Interviewer: A proline in a target loop has both of the binder's helices resting against it. The target is sarcosine oxidase subunit gamma from a Gammaproteobacteria bacterium, and the binder is a 78-residue minibinder.

Target sequence: MIKLEIVRMSNDFLVASQRPSEGKTRSPLADAEKPPVTIDPGVIVTEMTTLGFLVVRAKSEQWAGIETALDCNLPIVPLSSLVHGELCIRWMSPTEWLVTLPAESLIDLEIKLREKGGGQIAVVDNSGGFVCIHLYGPAAELVIRKSTSYDIHSSNFPLNKVVSTTFAQSQAFLRRIGDLRFELIFRRSFADYIWRWLLDASMEYGLRLD

Starting binder: RRRLRPRTEEEAYQFYYELMEDLFFDRDDDGDDGFGRLIEEVENALRQALNETGDPEEAMNRFLRNPKFQELRRRLQR

Backbone model:
């Protein structure tokens, strides 16, 4: 009853009540307040705008099938992550992982996970709910330290460790991805607040949004 | 319910992983993941008990009484 308007430019309406592919969610940072221009920024922020996000839950009986679908091991050490090509898998709990990959590959991986992992796994596409940014530069650690009480010294927060923490007055997943490079994943609804926090926290160092 | 008698360090960890899997899989949790740091502490408590006792069965008994593990169980109950 609803798709007639799409096909014929005529008045029809009820299929329109659900529009599964009617448009990509635009990043909330696309229209974000731009930082002042600076020659030597202490912090550079890059939004990862082409990622898909999957949440996977499974008991150990299904892990071998899931690992076949991923073509890599699941990280099982608490708070660890694994990078495999463009795929990143983050341990969230004993039975839950957050997976990022190129958005165009998400549907194929989801199908493969269900096929190889079996009917007792849960796979949820959360791509519209999260934002991922990278923060890097000579002052990146200083800005992170202003933003969280979590001890990010490299002896406690090594490469690929990922923690859920209060970041400013919000919640975020924080991961070390290089010496002075960090990944921050947070709910889309907090993006404007977190961006304004980063502008303020970076003021004395200079911030550039790439 | 079941008697827990690991004979090796590997069996103690296997029991631990099965226990943690059972505690977490059936939760109807909408993404409150404040458990990650507590889980890290709980796993360290088992490792410490194994190192201190050298006896997997005694280590598991100490672990099951550990205050951090008891806190985890309490927070998971509904």
């Amino acid at each position: 009853m609803i798709k007639l308007e799409i096909v014929r430019m005529s008045n029809d309406f009820l299929v329109a009540s659900q529009r599964p592919s009617e448009g990509k969610t635009r990043s909330p940072l696309a229209d974000a307040e731009k930082p002042p221009v600076t020659i030597d920024p202490g912090v550079i922020v890059t939004e990862m705008t082409t990622l898909g996000f999957l949440v996977v839950r499974a008991k150990s009986e299904q892990w071998a099938g899931i690992e076949t679908a991923l073509d890599c091991n699941l990280p099982i050490v608490p708070l660890s992550s694994l990078v495999h090509g463009e795929l990143c898998i983050r341990w969230m709990s004993p039975t839950e992982w957050l997976v990022t990959l190129p958005a165009e590959s998400l549907i194929d991986l989801e199908i493969k996970l269900r096929e190889k992992g079996g009917g007792q796994i849960a796979v949820v596409d959360n791509s519209g709910g999260f934002v991922c940014i990278h923060l890097y530069g000579p002052a990146a650690e200083l800005v992170i330290r202003k933003s969280t009480s979590y001890d990010i010294h490299s002896s406690n927060f090594p490469l690929n460790k990922v923690v859920s923490t209060t970041f400013a007055q919000s919640q975020a997943f924080l991961r070390r991805i290089g010496d002075l490079r960090f990944e921050l994943i947070f709910r889309r609804s907090f993006a404007d607040y977190i961006w304004r926090w980063l502008l303020d926290a970076s003021m004395e160092y200079g911030l550039r949004l790439d | 319910r079941r008697r827990l008698r690991p004979r090796t360090e590997e069996e103690a960890y296997q029991f631990y992983y099965e226990l943690m899997e059972d505690l977490f899989f059936d939760r109807d949790d909408d993404g409150d993941d404040g458990f990650g740091r507590l889980i890290e502490e709980v796993e360290n408590a088992l490792r410490q008990a194994l190192n201190e006792t050298g006896d997997p069965e005694e280590a598991m008994n100490r672990f099951l009484r550990n205050p951090k593990f008891q806190e985890l169980r309490r927070r998971l109950q509904r």

How does the binder sit?

Designer: Every structure and outcome here is computed, not measured. That proline is target P94, met by M20 and F24 from the binder's first helix and I39 from its second. A loop rich in aspartate and glycine joins the helices.

Interviewer: Is the binder's R37L variant going to bind the target worse?

Designer: No, it is predicted to bind better. In the second helix, arginine lies against target Y150. Leucine keeps that contact and adds target V163, so a compact nonpolar side chain seems to suit this patch. R37L carries forward, and each step is compared with the best design so far.

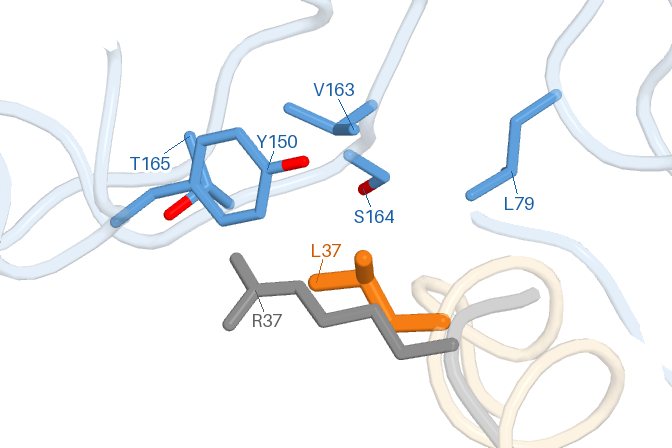
R37L near target Y150 and V163, with the old side chain gray, the new one orange and target residues blue. Here and below, any dashes link polar atoms that lie close in one sampled model; some don't hold up in repeat predictions, and the text doesn't count them.

Interviewer: Is G36Q, next door, an upgrade or a downgrade?

Designer: A large predicted downgrade, so it is dropped. Glycine only grazes target L79, W91 and M92. Glutamine presses on L79, M92 and S164 and hydrogen-bonds to the S164 backbone, but the binder shifts and its I39 leaves target P94. The side chain may keep the helix from seating closely.

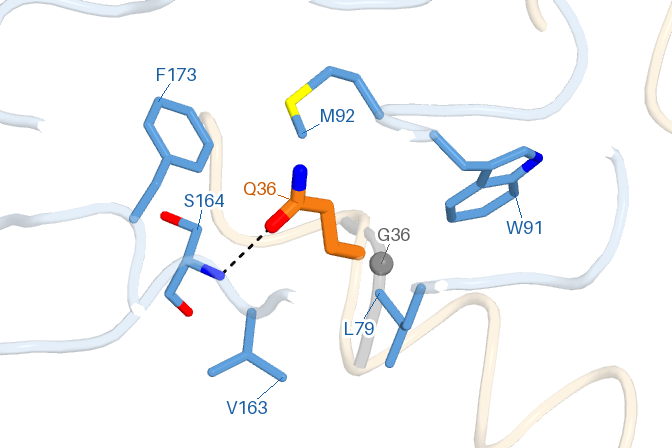
G36Q with target L79, W91, M92 and S164.

Interviewer: Estimate whether D33F with L37V improves, impairs or maintains binding.

Designer: It likely maintains it, and neither change is kept. In the loop, D33 has no lasting contact in this design, whereas phenylalanine nestles among target M92, F130, F173 and R187. Valine retains target Y150 but loses V163, and the binder moves, taking I39 off target P94. Gains and losses may cancel.

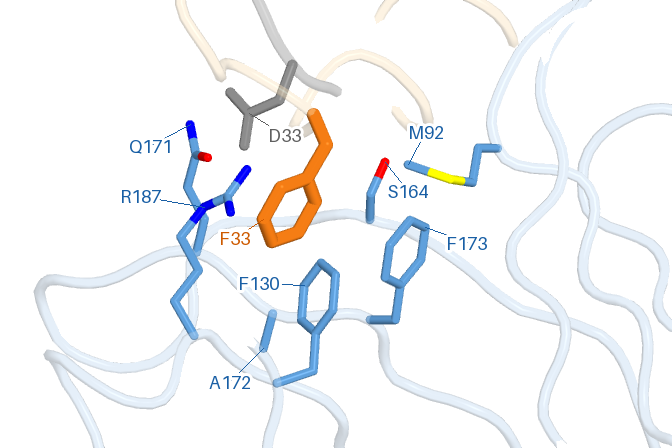
D33F with target M92, F130, F173 and R187.

Interviewer: Will the target be bound less tightly after E43Q?

Designer: Yes, far less tightly by prediction, so it is discarded. The glutamate, in the second helix, just brushes target P78. With glutamine, no reliable bound arrangement emerges. So faint a contact doesn't explain so large a loss.

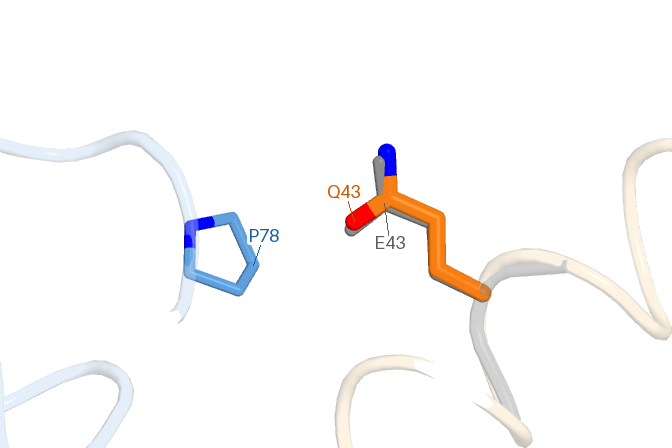
E43Q beside target P78, with the variant laid onto the earlier pose.

Interviewer: Explain what D32Y does to binding.

Designer: It enhances predicted binding and is kept. The loop aspartate has no stable partner. As the binder shifts, tyrosine settles against target F130, Q171, F173 and R187, with hydrogen bonds to S164 and the Q171 backbone. An aromatic ring with a polar tip plausibly suits this mixed surface, even though binder D30 now approaches the similarly charged target E96.

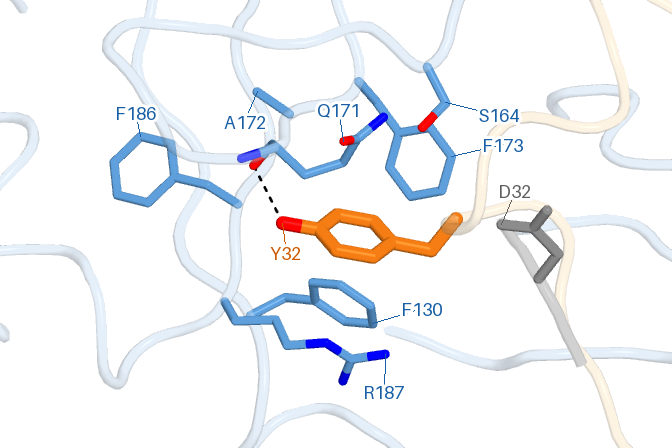
D32Y with target F130, Q171, F173 and R187, the old binder laid onto the new pose.

Interviewer: What is your best estimate for I39N: does it strengthen, weaken or preserve binding?

Designer: It weakens it greatly, by this estimate, and I39 stays. Isoleucine, in the second helix, covers target W91 and P94, while the asparagine variant has no dependable placement. A polar amide is probably a poor partner for those nonpolar rings.

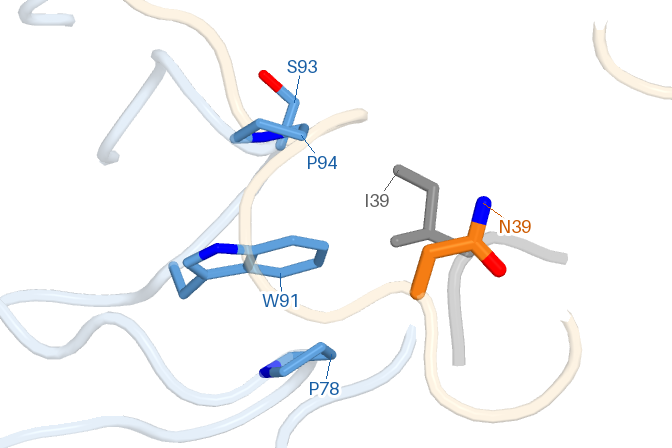
I39N near target W91 and P94, with the variant laid onto the earlier pose.

Interviewer: Is Y17I going to bind worse?

Designer: No, about equally in the model, so it isn't adopted at this step. The first-helix tyrosine makes no consistent contact, and isoleucine merely skims target S60. Little is lost or gained.

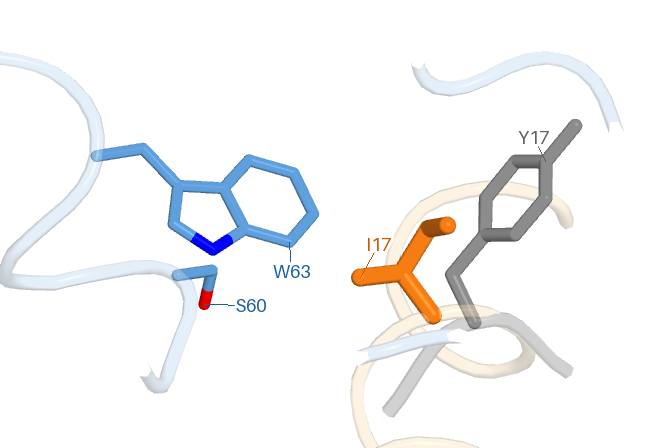
Y17I near target S60 and W63.

Interviewer: Is G34N an upgrade or a downgrade?

Designer: A steep computed downgrade, and the loop keeps its glycine. Both residues scarcely reach target S164, but binder Y32 loses its hydrogen bond to the target's Q171 backbone. Perhaps the loop needs glycine's flexibility to position that tyrosine.

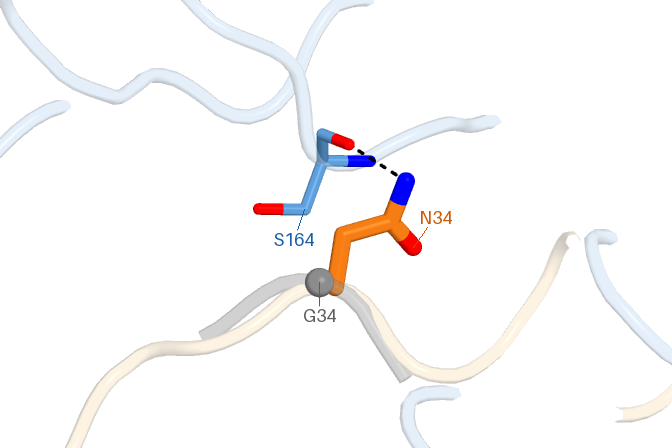
G34N beside target S164.

Interviewer: Does E40R improve, impair or maintain binding?

Designer: It likely impairs it severely, so it is set aside. Glutamate, in the second helix, rests on target L79 and forms a salt bridge with K161. With arginine, the binder finds no convincing position. Reversing the charge presumably turns that attraction into repulsion.

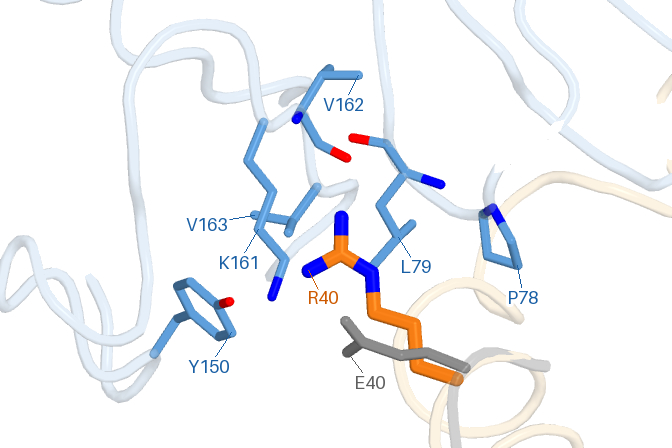
E40R near target L79 and K161, with the variant laid onto the earlier pose.

Interviewer: Will the target be held less tightly after F24L with F25I?

Designer: Yes, much less tightly is the prediction, and both are dropped. At the end of the first helix, leucine touches target P94 as phenylalanine does. Just beyond, isoleucine keeps F25's contacts with target A58, K59 and T95 and adds R57. The contacts don't account for the loss. Broad rings may fill the space better, but neither change can be singled out.

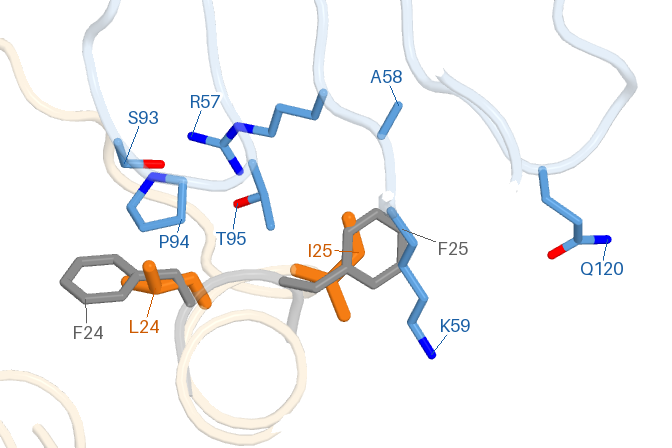
F24L and F25I with target R57, A58, K59, P94 and T95.

Interviewer: What does G36A do to binding?

Designer: It sharply impairs modelled binding and isn't kept. Alanine trades glycine's light touch on target L79 and W91 for contact with V163. Binder L37 loses V163, and Y32 loses its hydrogen bond to target Q171. Even a methyl group appears to disturb the fit.

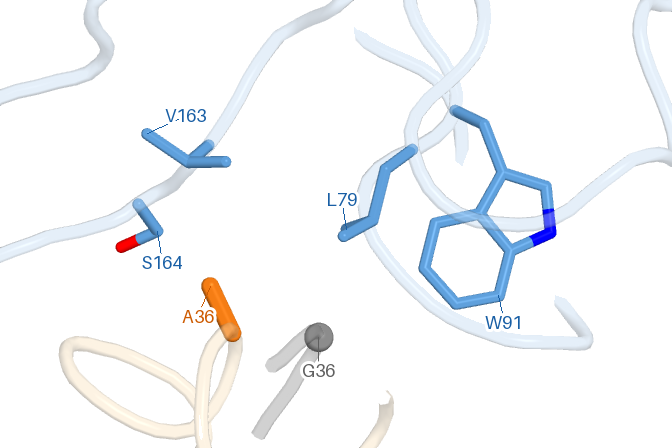
G36A with target L79, W91 and V163.

Interviewer: Would you estimate that E40T strengthens, weakens or preserves binding?

Designer: It weakens it markedly, by this estimate, so E40 remains. Threonine gives up target L79 and the K161 salt bridge for V163 and a hydrogen bond to the S164 backbone. The binder shifts, bringing Y17 onto target W63 and I76 but pulling L37 off Y150. Both replacements at position 40 remove the negative charge, suggesting that the salt bridge anchors this helix.

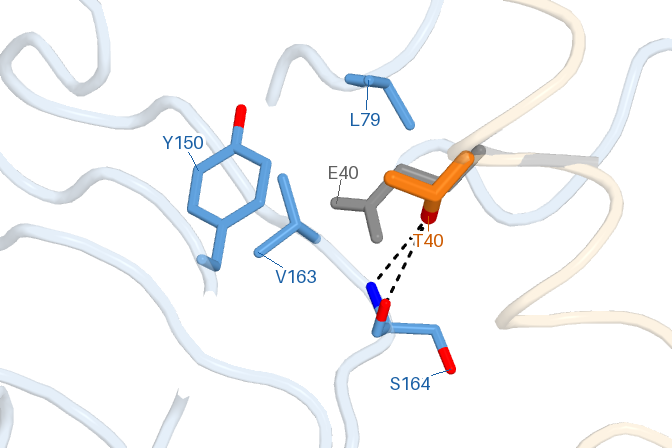
E40T with target L79, V163 and S164, the old binder laid onto the new pose.

Interviewer: Is D30S with L37Y going to bind worse?

Designer: Yes, far worse by prediction, and neither carries forward. Serine removes the loop's unfavorable pairing with target E96 but finds no partner. Tyrosine keeps target Y150 and loses V163, while binder I39 slips off P94. The ring may be too bulky, though the paired changes leave that uncertain.

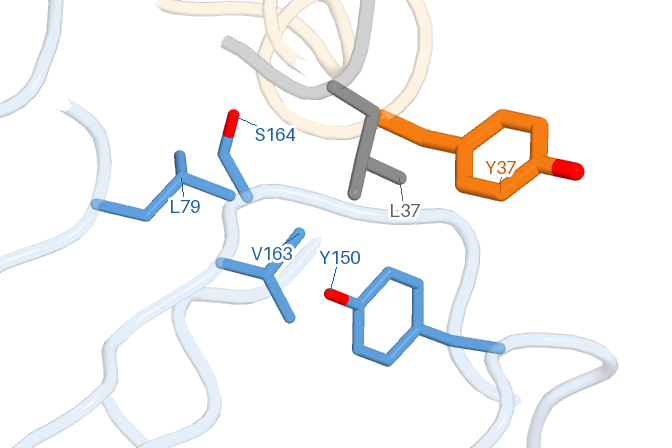
L37Y with target Y150 and V163.

Interviewer: Is Y17I with E43Y an upgrade or a downgrade?

Designer: A predicted upgrade, and both are kept. Unlike Y17, I17 here leans on target W63. Y43 extends glutamate's contact with target P78 to V77, a nonpolar stretch that should suit a ring. This comes despite Y32 losing its Q171 hydrogen bond and L37 losing V163. Y17I alone is about neutral, which points to E43Y, although the two may cooperate.

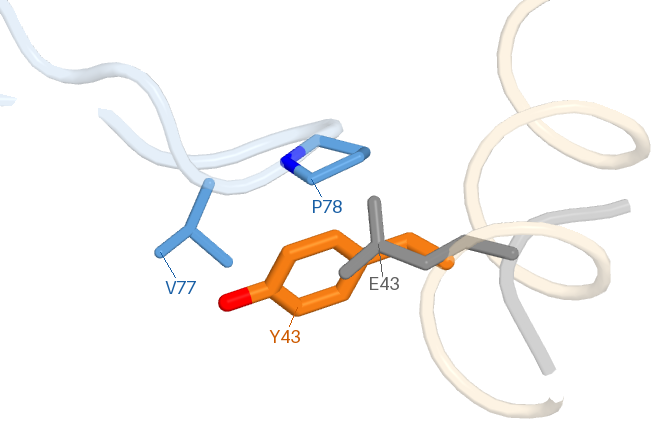
E43Y with target V77 and P78.

Interviewer: Estimate whether G36I improves, impairs or maintains binding.

Designer: It likely impairs it, so glycine stays. Isoleucine sits firmly on target L79 and W91, which glycine hardly reaches. Yet every side chain tried here fares worse, suggesting that the helix needs room to approach.

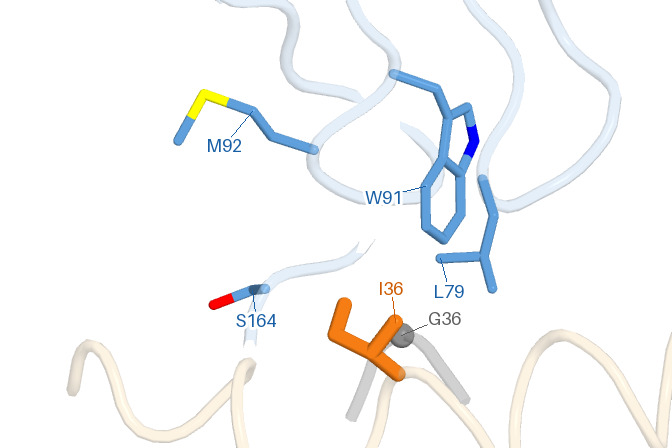
G36I with target L79 and W91.

Interviewer: Which design is best overall?

Designer: The one carrying Y17I, D32Y, R37L and E43Y, predicted to bind far better than the start, with an interface modelled with confidence.

Final binder: RRRLRPRTEEEAYQFYIELMEDLFFDRDDDGYDGFGLLIEEVYNALRQALNETGDPEEAMNRFLRNPKFQELRRRLQR

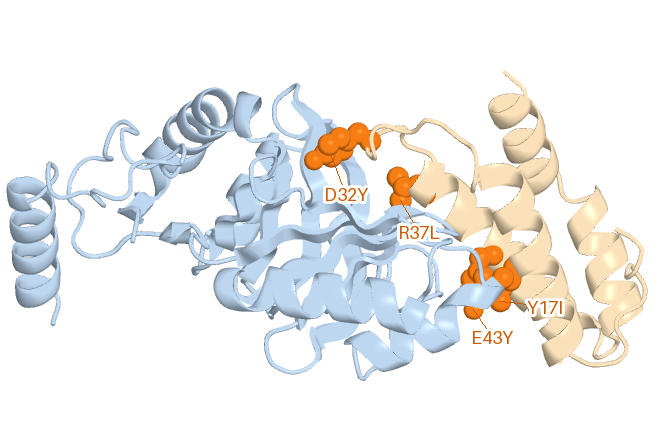
The final complex, with the target pale blue, the binder pale orange and side chains that differ from the start as orange spheres.

Interviewer: What does this target want from a binder?

Designer: The predictions favor a nonpolar core, with binder I39 on target P78, W91 and P94, and M20 and F24 also on P94. Beside it, binder F25 lies along target A58, K59 and T95, and E21 hydrogen-bonds to S60. They favor an acid at 40 facing target K161, leucine at 37 against Y150, and tyrosine at 32 against F173. Tyrosine at 43 over target V77 and P78 is favored too, at least alongside I17 on W63.

They disfavor a polar residue at 39, losing the acid at 40, glutamine at 43, and replacing both phenylalanines at 24 and 25 with aliphatic residues. They also favor leaving glycine at 34 and 36, even where a side chain would touch more of the target.